The target is a DUF2604 domain-containing protein from Mesorhizobium, possibly a single domain of it: MKKLNETSTTAAGQATGSKNKITLIIVVNGDPVSVDANVNAPLHTVIGKALEMSGNVGQPPENWELKDAAGNVLDASKKIEDLGLVAGTKLFLSLRAGAAG

The starting binder is an antibody Fv: VH: DVQLQESGPSLVKPSQTLSLTCSVTGDSITNGNWSWIRKFPGNRLEYMGYVWLSGSAYYNPSLKSRISITRDTSKNQYYLDLNSVTTEDTATYYCANRRGTYWGQGTLVTVSA VL: DIVLTQSPATLSVTPGNSVSLSCRASQSVIFMLHWYQQKSHESPRLLIKFANTLESGIPSRFSGSGSGTDFTLSINSVETEDFGMYFCQQLFKQPNTFGGGTKLEIK

Modelled complex:
């Protein structure tokens, strides 16, 4: 029974089902939410989802920034997979300095 | 300070649509995500889904196309519609916020011929 | 779906004694787990959020521990008002499933 090899193979980057999705923990001003994200998508796609899930709708997504656990601001234009993010990674989402109205 | 209250019928016939209302006071429903959860006889809880400001909703796949969760921000209410009910949908239905800090008192809905 | 298995199903205790309730997840939920209490004819009440954080207004005799797949709710010196059902809920993946519950009853 050779099940393992045939379930993951795709041509032209068309992955099967949820293989290309990971769950990230996004802490929005101290409130963690779980966001499912496509690893082939830019990281900024996570910001809007996290804001909706946490009920933070007063500021547009561009006024927010994501940091890793070490405090480094991440380049949200990069693909999630290119940033080395894996399932369960905790990122911190907060308003940029001076964005609070 | 935030309070949630379920309202709607306590008896629904099989094949009909179960429709419930959650009235929210003490906060605007635009300030969060609002859920429906049900408790079956035998103490099993099922997370049914939630809705947020954009009108987007998440639905438990176990309910598939039978469920709809909507809201009316002018009335500060959100709603559950469950289509094509059977006796297996008999449960106590709760509205709650996503964080689980506020719950309604629950309403028993019996599905019976 | 992530399955949460709570044990024991029923726990009988004399008031004043301490107890521990178990919740085991079928896959890791990291720390994304809540504990609720539900007494007869009442709504669920959040006790512990995110594995180990006590909700505001909950007595300090309640505590939570664990991560990954194994979680514990501890009640030091059980009081008569603590009897009822206890549920865990995971918030890591949708649907945010609940455990089957543990009934805490007087011995």
């Amino acid at each position: 029974m050779k099940k393992l090899n045939e379930t993951s193979t795709t041509a032209a980057g068309q992955a099967t089902g949820s293989k290309n999705k990971i769950t990230l923990i996004i802490v929005v001003n101290g409130d963690p939410v779980s966001v499912d994200a496509n690893v082939n998508a830019p990281l900024h796609t996570v910001i809007g989802k996290a804001l909706e899930m946490s009920g933070n709708v007063g500021q547009p997504p561009e006024n927010w920034e994501l940091k890793d656990a070490a405090g480094n601001v991440l380049d949200a234009s990069k693909k999630i997979e290119d940033l080395g993010l894996v399932a369960g990674t905790k990122l911190f989402l907060s308003l940029r300095a001076g964005a609070a109205g | 300070d935030v309070q949630l209250q379920e309202s709607g019928p306590s008896l629904v016939k099989p094949s009909q649509t179960l429709s419930l209302t959650c009235s929210v006071t003490g906060d605007s429903i635009t300030n969060g995500n609002w859920s429906w959860i049900r408790k079956f006889p035998g103490n099993r809880l099922e997370y049914m889904g939630y809705v947020w400001l954009s009108g987007s909703a998440y639905y438990n796949p176990s309910l598939k196309s039978r469920i709809s969760i909507t809201r009316d921000t002018s009335k500060n209410q959100y709603y559950l519609d469950l289509n094509s009910v059977t006796t297996e949908d008999t449960a106590t239905y709760y509205c709650a916020n996503r964080r689980g800090t506020y719950w309604g008192q629950g309403t028993l809905v019996t599905v019976s011929a | 779906d992530i399955v949460l298995t709570q044990s024991p199903a029923t726990l009988s205790v004399t008031p004043g004694n301490s107890v521990s309730l178990s919740c085991r997840a079928s896959q890791s939920v990291i720390f994304m787990l809540h504990w609720y209490q539900q007494k007869s004819h009442e709504s669920p009440r959040l006790l512990i959020k995110f594995a180990n954080t006590l909700e505001s207004g909950i007595p300090s005799r309640f505590s939570g521990s664990g991560s990954g797949t194994d979680f514990t709710l501890s009640i030091n010196s059980v009081e008569t008002e603590d009897f009822g059902m206890y549920f865990c809920q995971q918030l890591f993946k949708q649907p945010n499933t609940f455990g089957g519950g543990t009934k805490l009853e007087i011995k």

The site spans target strand residues T23, I25, D31, P32, V33, S34 and K90, helix residues E52, M53 and S54, and loop residues G55, V57 and G88. Binder residues are labelled VH or VL, with sequential numbering along each chain. All structures and outcomes here are model predictions, plausible but untested by experiment. Each variant adds one mutation to the incumbent, the best design so far, and is compared with it.

VL I30L alters a CDR-L1 isoleucine that rests against target G88. Where it is made, predicted affinity falls steeply. The model can no longer place the binder reliably, so there are no new contacts to read. Leucine is the same size but branches farther from the backbone, which suggests that shape matters here.

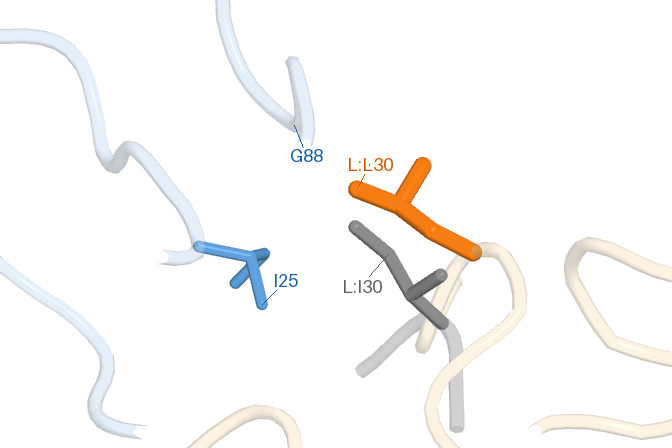
VL I30L near target I25 and G88, with the old side chain gray, the new one orange and target residues blue. In every panel, a dashed line is a polar contact in that particular model; some don't hold up in repeat predictions, and the text doesn't count them.

VH W52Y replaces a CDR-H2 tryptophan that lies against target E52 and hydrogen-bonds to it. The binder bearing it is predicted to stick better, and becomes the incumbent. Tyrosine keeps the packing without that hydrogen bond, and VH L53 gains contact with target G55. The smaller aromatic ring may let the loop settle more closely.

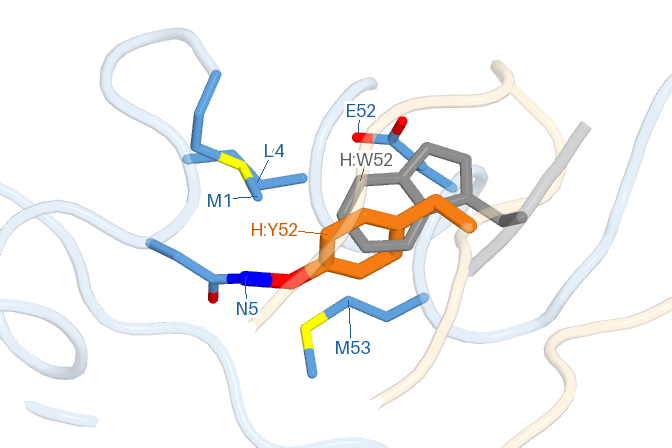
VH W52Y near target E52 and M53, with the old binder laid onto the new pose.

VH Y58H changes a CDR-H2 tyrosine that has no lasting contact with the target. Its effect on binding is a probable wash, and the incumbent stays. Histidine finds no steady partner either, so there seems little to gain or lose.

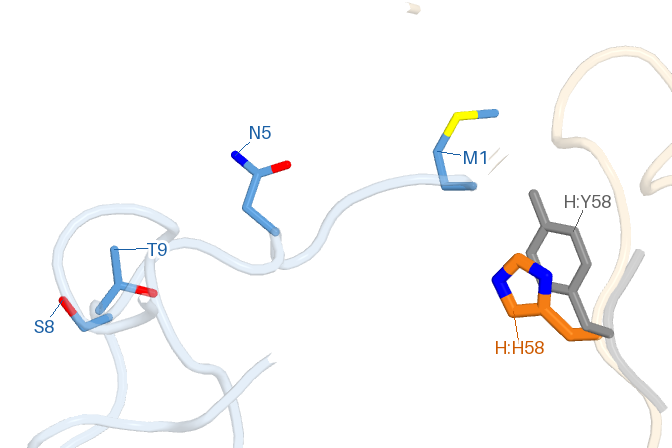
VH Y58H with target M1, N5, S8 and T9.

VH Y52Q exchanges the tyrosine lying against target E52 for glutamine. The computed binding outcome is a large loss. No dependable bound arrangement emerges. Since tryptophan and tyrosine both support the complex, the position probably needs a broad aromatic face, which a flexible amide cannot supply.

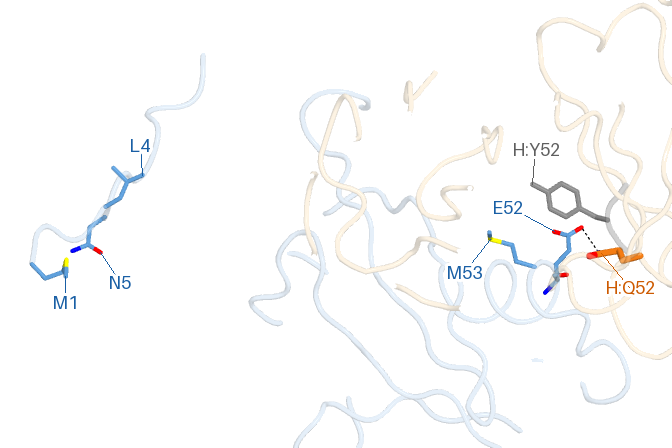
VH Y52Q near target E52 and M53.

VH S54E replaces a CDR-H2 serine that, in the incumbent, hydrogen-bonds to target E52. In the model, this mutation strongly disfavors binding. The binder's placement becomes uncertain. A likely cause is that a small hydrogen-bond donor gives way to a longer, negative side chain facing another carboxylate.

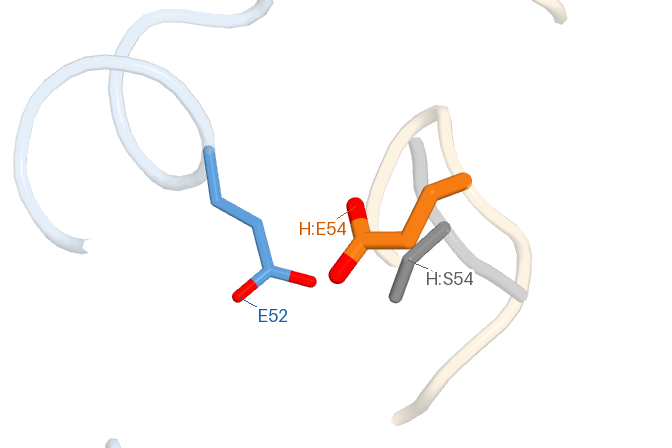
VH S54E beside target E52, with the variant laid onto the earlier design's pose.

VL F31L changes the CDR-L1 phenylalanine that covers target I25, P32 and K90. Against the target, the variant is a severe predicted regression. The model settles on no trustworthy complex. Leucine is still hydrophobic, but probably lacks the reach and flat surface to span this patch.

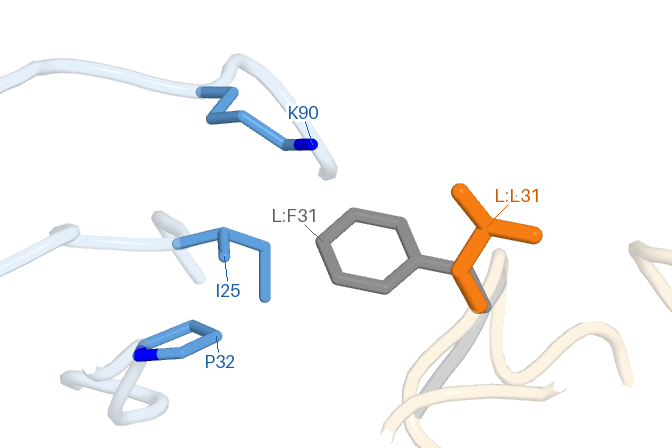
VL F31L with target I25, P32 and K90.

VH Y58G removes the side chain of the tyrosine that makes no steady target contact. With it, modelled affinity is preserved, and the incumbent stands. Glycine also stays unengaged. Together with the histidine variant, this suggests that the side chain contributes little to binding.

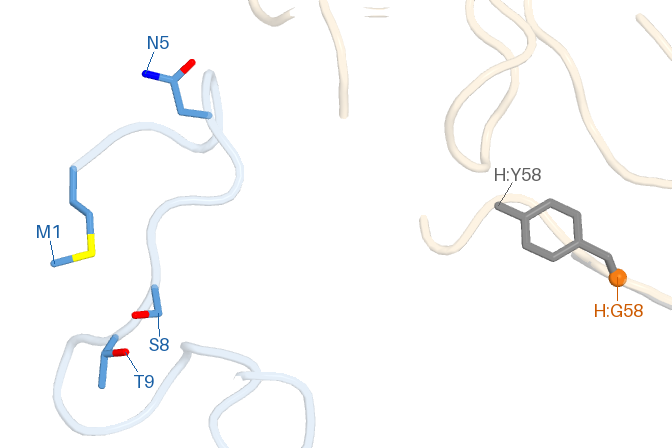
VH Y58G with target M1, N5, S8 and T9.

VH L53H alters a CDR-H2 leucine that leans on target G55 and V57. This binder is expected to stick about as well as the incumbent, which is retained. Histidine keeps those contacts and also reaches target E52. The added contact may offset the cost of a more polar group, or may simply matter little.

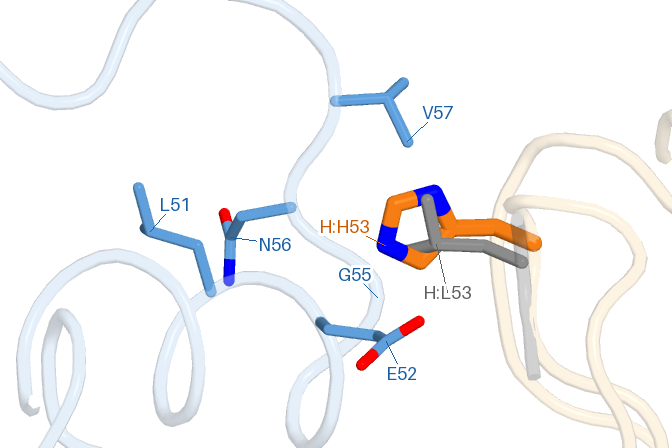
VH L53H near target E52, G55 and V57.

VL I30V shortens the isoleucine that now touches target I25 and G88. For binding, it is a probable improvement, and the variant takes over as incumbent. Valine holds on to I25 and releases G88, which VL F92 now contacts. Valine shares isoleucine's branching next to the backbone, unlike leucine, so it may preserve the fit while making room for the neighboring ring.

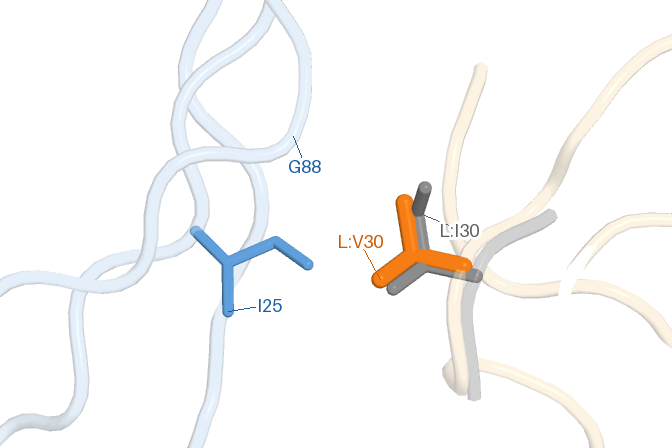
VL I30V with target I25 and G88.

VH N33P replaces a CDR-H1 asparagine that hydrogen-bonds to the backbone of target E52 and M53. The predicted binding outcome is a gain, and the mutation is carried forward. Proline gives up the hydrogen bonds and sits against M53. Its nonpolar ring plausibly suits methionine and may stiffen the loop, while the lost bonds may have barely repaid the cost of shedding water.

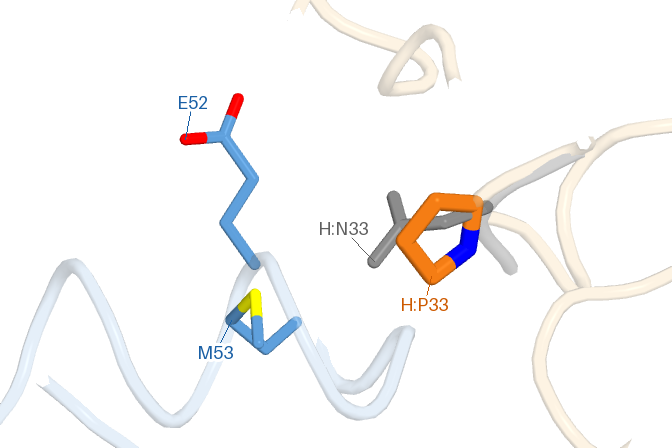
VH N33P near target E52 and M53, with the old binder laid onto the new pose.

VH R98M changes a CDR-H3 arginine that now lies against target M53. The mutation is computed to disfavor binding, and is dropped. Methionine touches M53 too, so the contacts do not explain the loss. Arginine's charge or polar tip may have a role that they do not reveal.

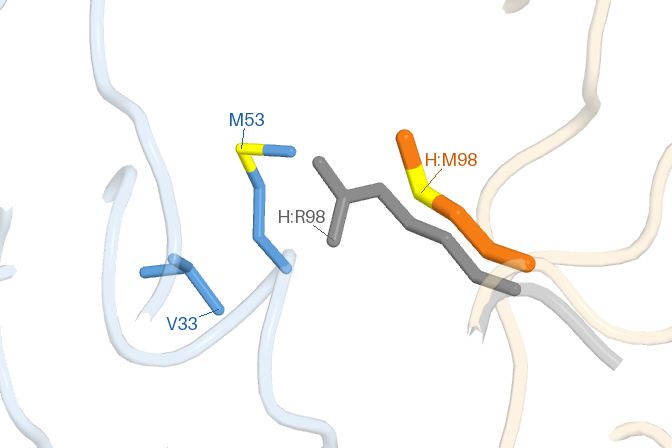
VH R98M with target V33 and M53.

VL F92Y adds a hydroxyl to the CDR-L3 phenylalanine that meets target T23, I25 and G88 and hydrogen-bonds through its backbone to target S34. Predicted binding shows no real change from the incumbent, which stays. Tyrosine retains all of this and adds a hydrogen bond to the G88 backbone. That bond may merely replace one with water, leaving the ring to do the work.

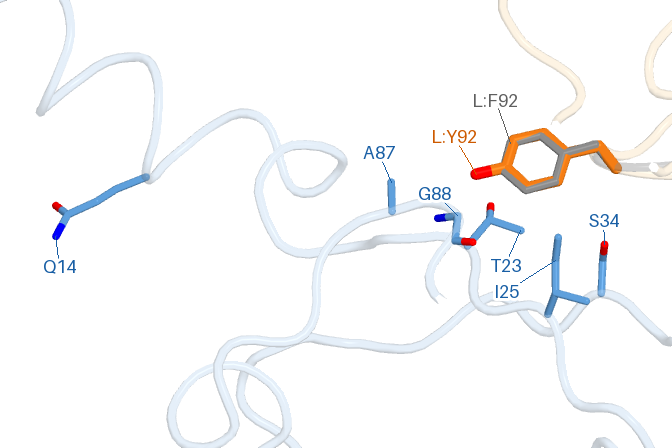
VL F92Y near target T23, I25, S34 and G88.

VL F92I puts a branched aliphatic side chain in place of that same ring over target T23, I25 and G88. Where it is made, expected affinity drops. Isoleucine keeps T23, I25 and the backbone bond to target S34, but loses G88. Phenylalanine and tyrosine both reach that glycine, so an aromatic ring's length and flatness appear useful.

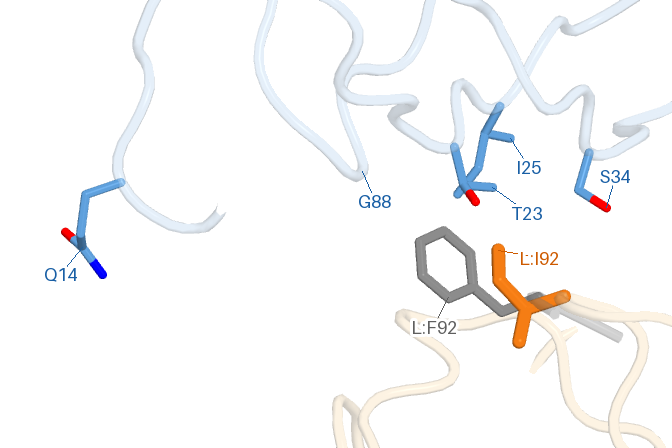
VL F92I near target T23, I25, S34 and G88.

VL L91F enlarges a CDR-L3 leucine whose contact with the target is a backbone hydrogen bond to S34. The binder bearing it is predicted to stick less well than the incumbent. That bond survives, but VH R99 loses its hydrogen bond to the backbone of target S54. The bulkier ring may disturb neighboring CDR-H3, weakening the interface indirectly.

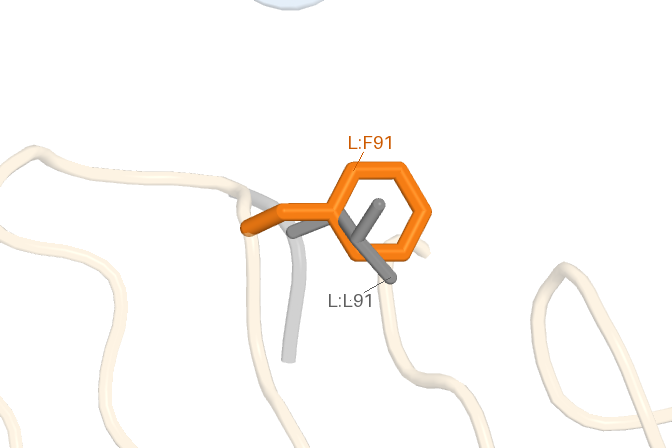
VL L91F, with no target residue close enough to be drawn.

VH T30N changes a CDR-H1 threonine that only grazes target G55. On the target it is a probable wash, and is not adopted. Asparagine brushes G55 and V57, apparently too lightly to matter.

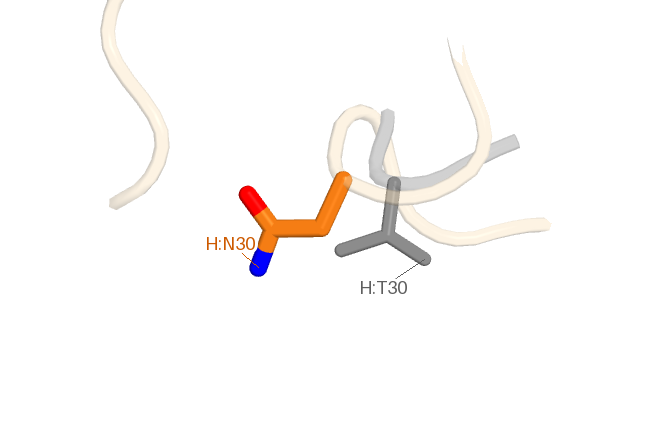
VH T30N, with no target residue close enough to be drawn.

VL F50Y adds a hydroxyl to the CDR-L2 phenylalanine resting on target P32. The modelled binding outcome is about even, so the incumbent is kept. Tyrosine stays on P32 and forms hydrogen bonds to its backbone and to target D31. As at VL 92, the new polar contacts may only pay for the water they displace.

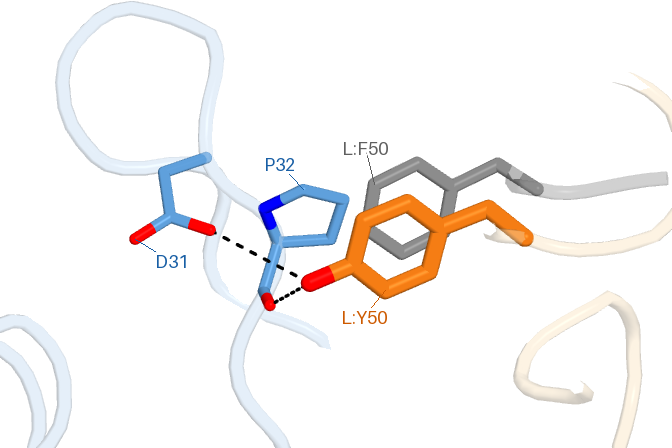
VL F50Y with target D31 and P32.

VH L53V trims a leucine that by now makes only glancing contact with target V57. Its predicted influence on binding is neutral, and the incumbent remains. Valine skims V57 in the same way. With histidine also tolerated, this looks like a permissive position at the rim of the interface.

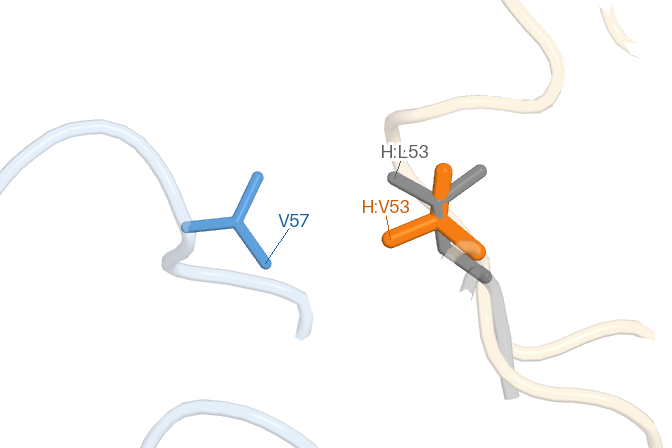
VH L53V beside target V57.

The best design carries VH W52Y, VL I30V and VH N33P. It is predicted to bind far better than the starting Fv, with a confidently modelled interface.

Its sequence is: VH: DVQLQESGPSLVKPSQTLSLTCSVTGDSITNGPWSWIRKFPGNRLEYMGYVYLSGSAYYNPSLKSRISITRDTSKNQYYLDLNSVTTEDTATYYCANRRGTYWGQGTLVTVSA VL: DIVLTQSPATLSVTPGNSVSLSCRASQSVVFMLHWYQQKSHESPRLLIKFANTLESGIPSRFSGSGSGTDFTLSINSVETEDFGMYFCQQLFKQPNTFGGGTKLEIK

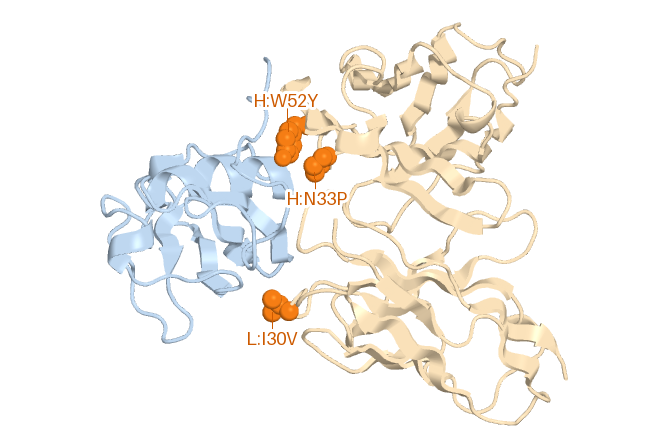
The whole final complex, with the target pale blue, the binder pale orange and the side chains that differ from the start as orange spheres.

On the target's strands, the predictions favor well-shaped hydrophobic cover. VL 31 prefers phenylalanine to leucine across target I25, P32 and K90, and VL 30 does best with a compact valine against I25. VL 92 wants an aromatic ring that reaches target T23, I25 and G88, while VL 50 accepts phenylalanine or tyrosine on P32. VL M32, never varied, adds contact with I25, P32 and target V33, and the backbones of VL 91 and VL 92 hydrogen-bond to target S34.

At the helix, the predictions favor surrounding target M53 with VH P33, Y52 and R98, alongside the unvaried VH Y50. Target E52 is best met by the VH Y52 ring and the small donor VH S54. VH R99, also unvaried, links the two regions through a salt bridge to target D31 and a hydrogen bond to the backbone of target S54.

The modelled results argue against a negative charge facing target E52, non-aromatic replacements at VH 52, VL 31 or VL 92, leucine at VL 30, methionine at VH 98 and extra bulk at VL 91. The changes tried at VH 30, VH 53 and VH 58 make little difference. Added hydrogen bonds bring no clear predicted benefit here, whereas side chains that appear to fit more snugly do, even when a hydrogen bond is given up.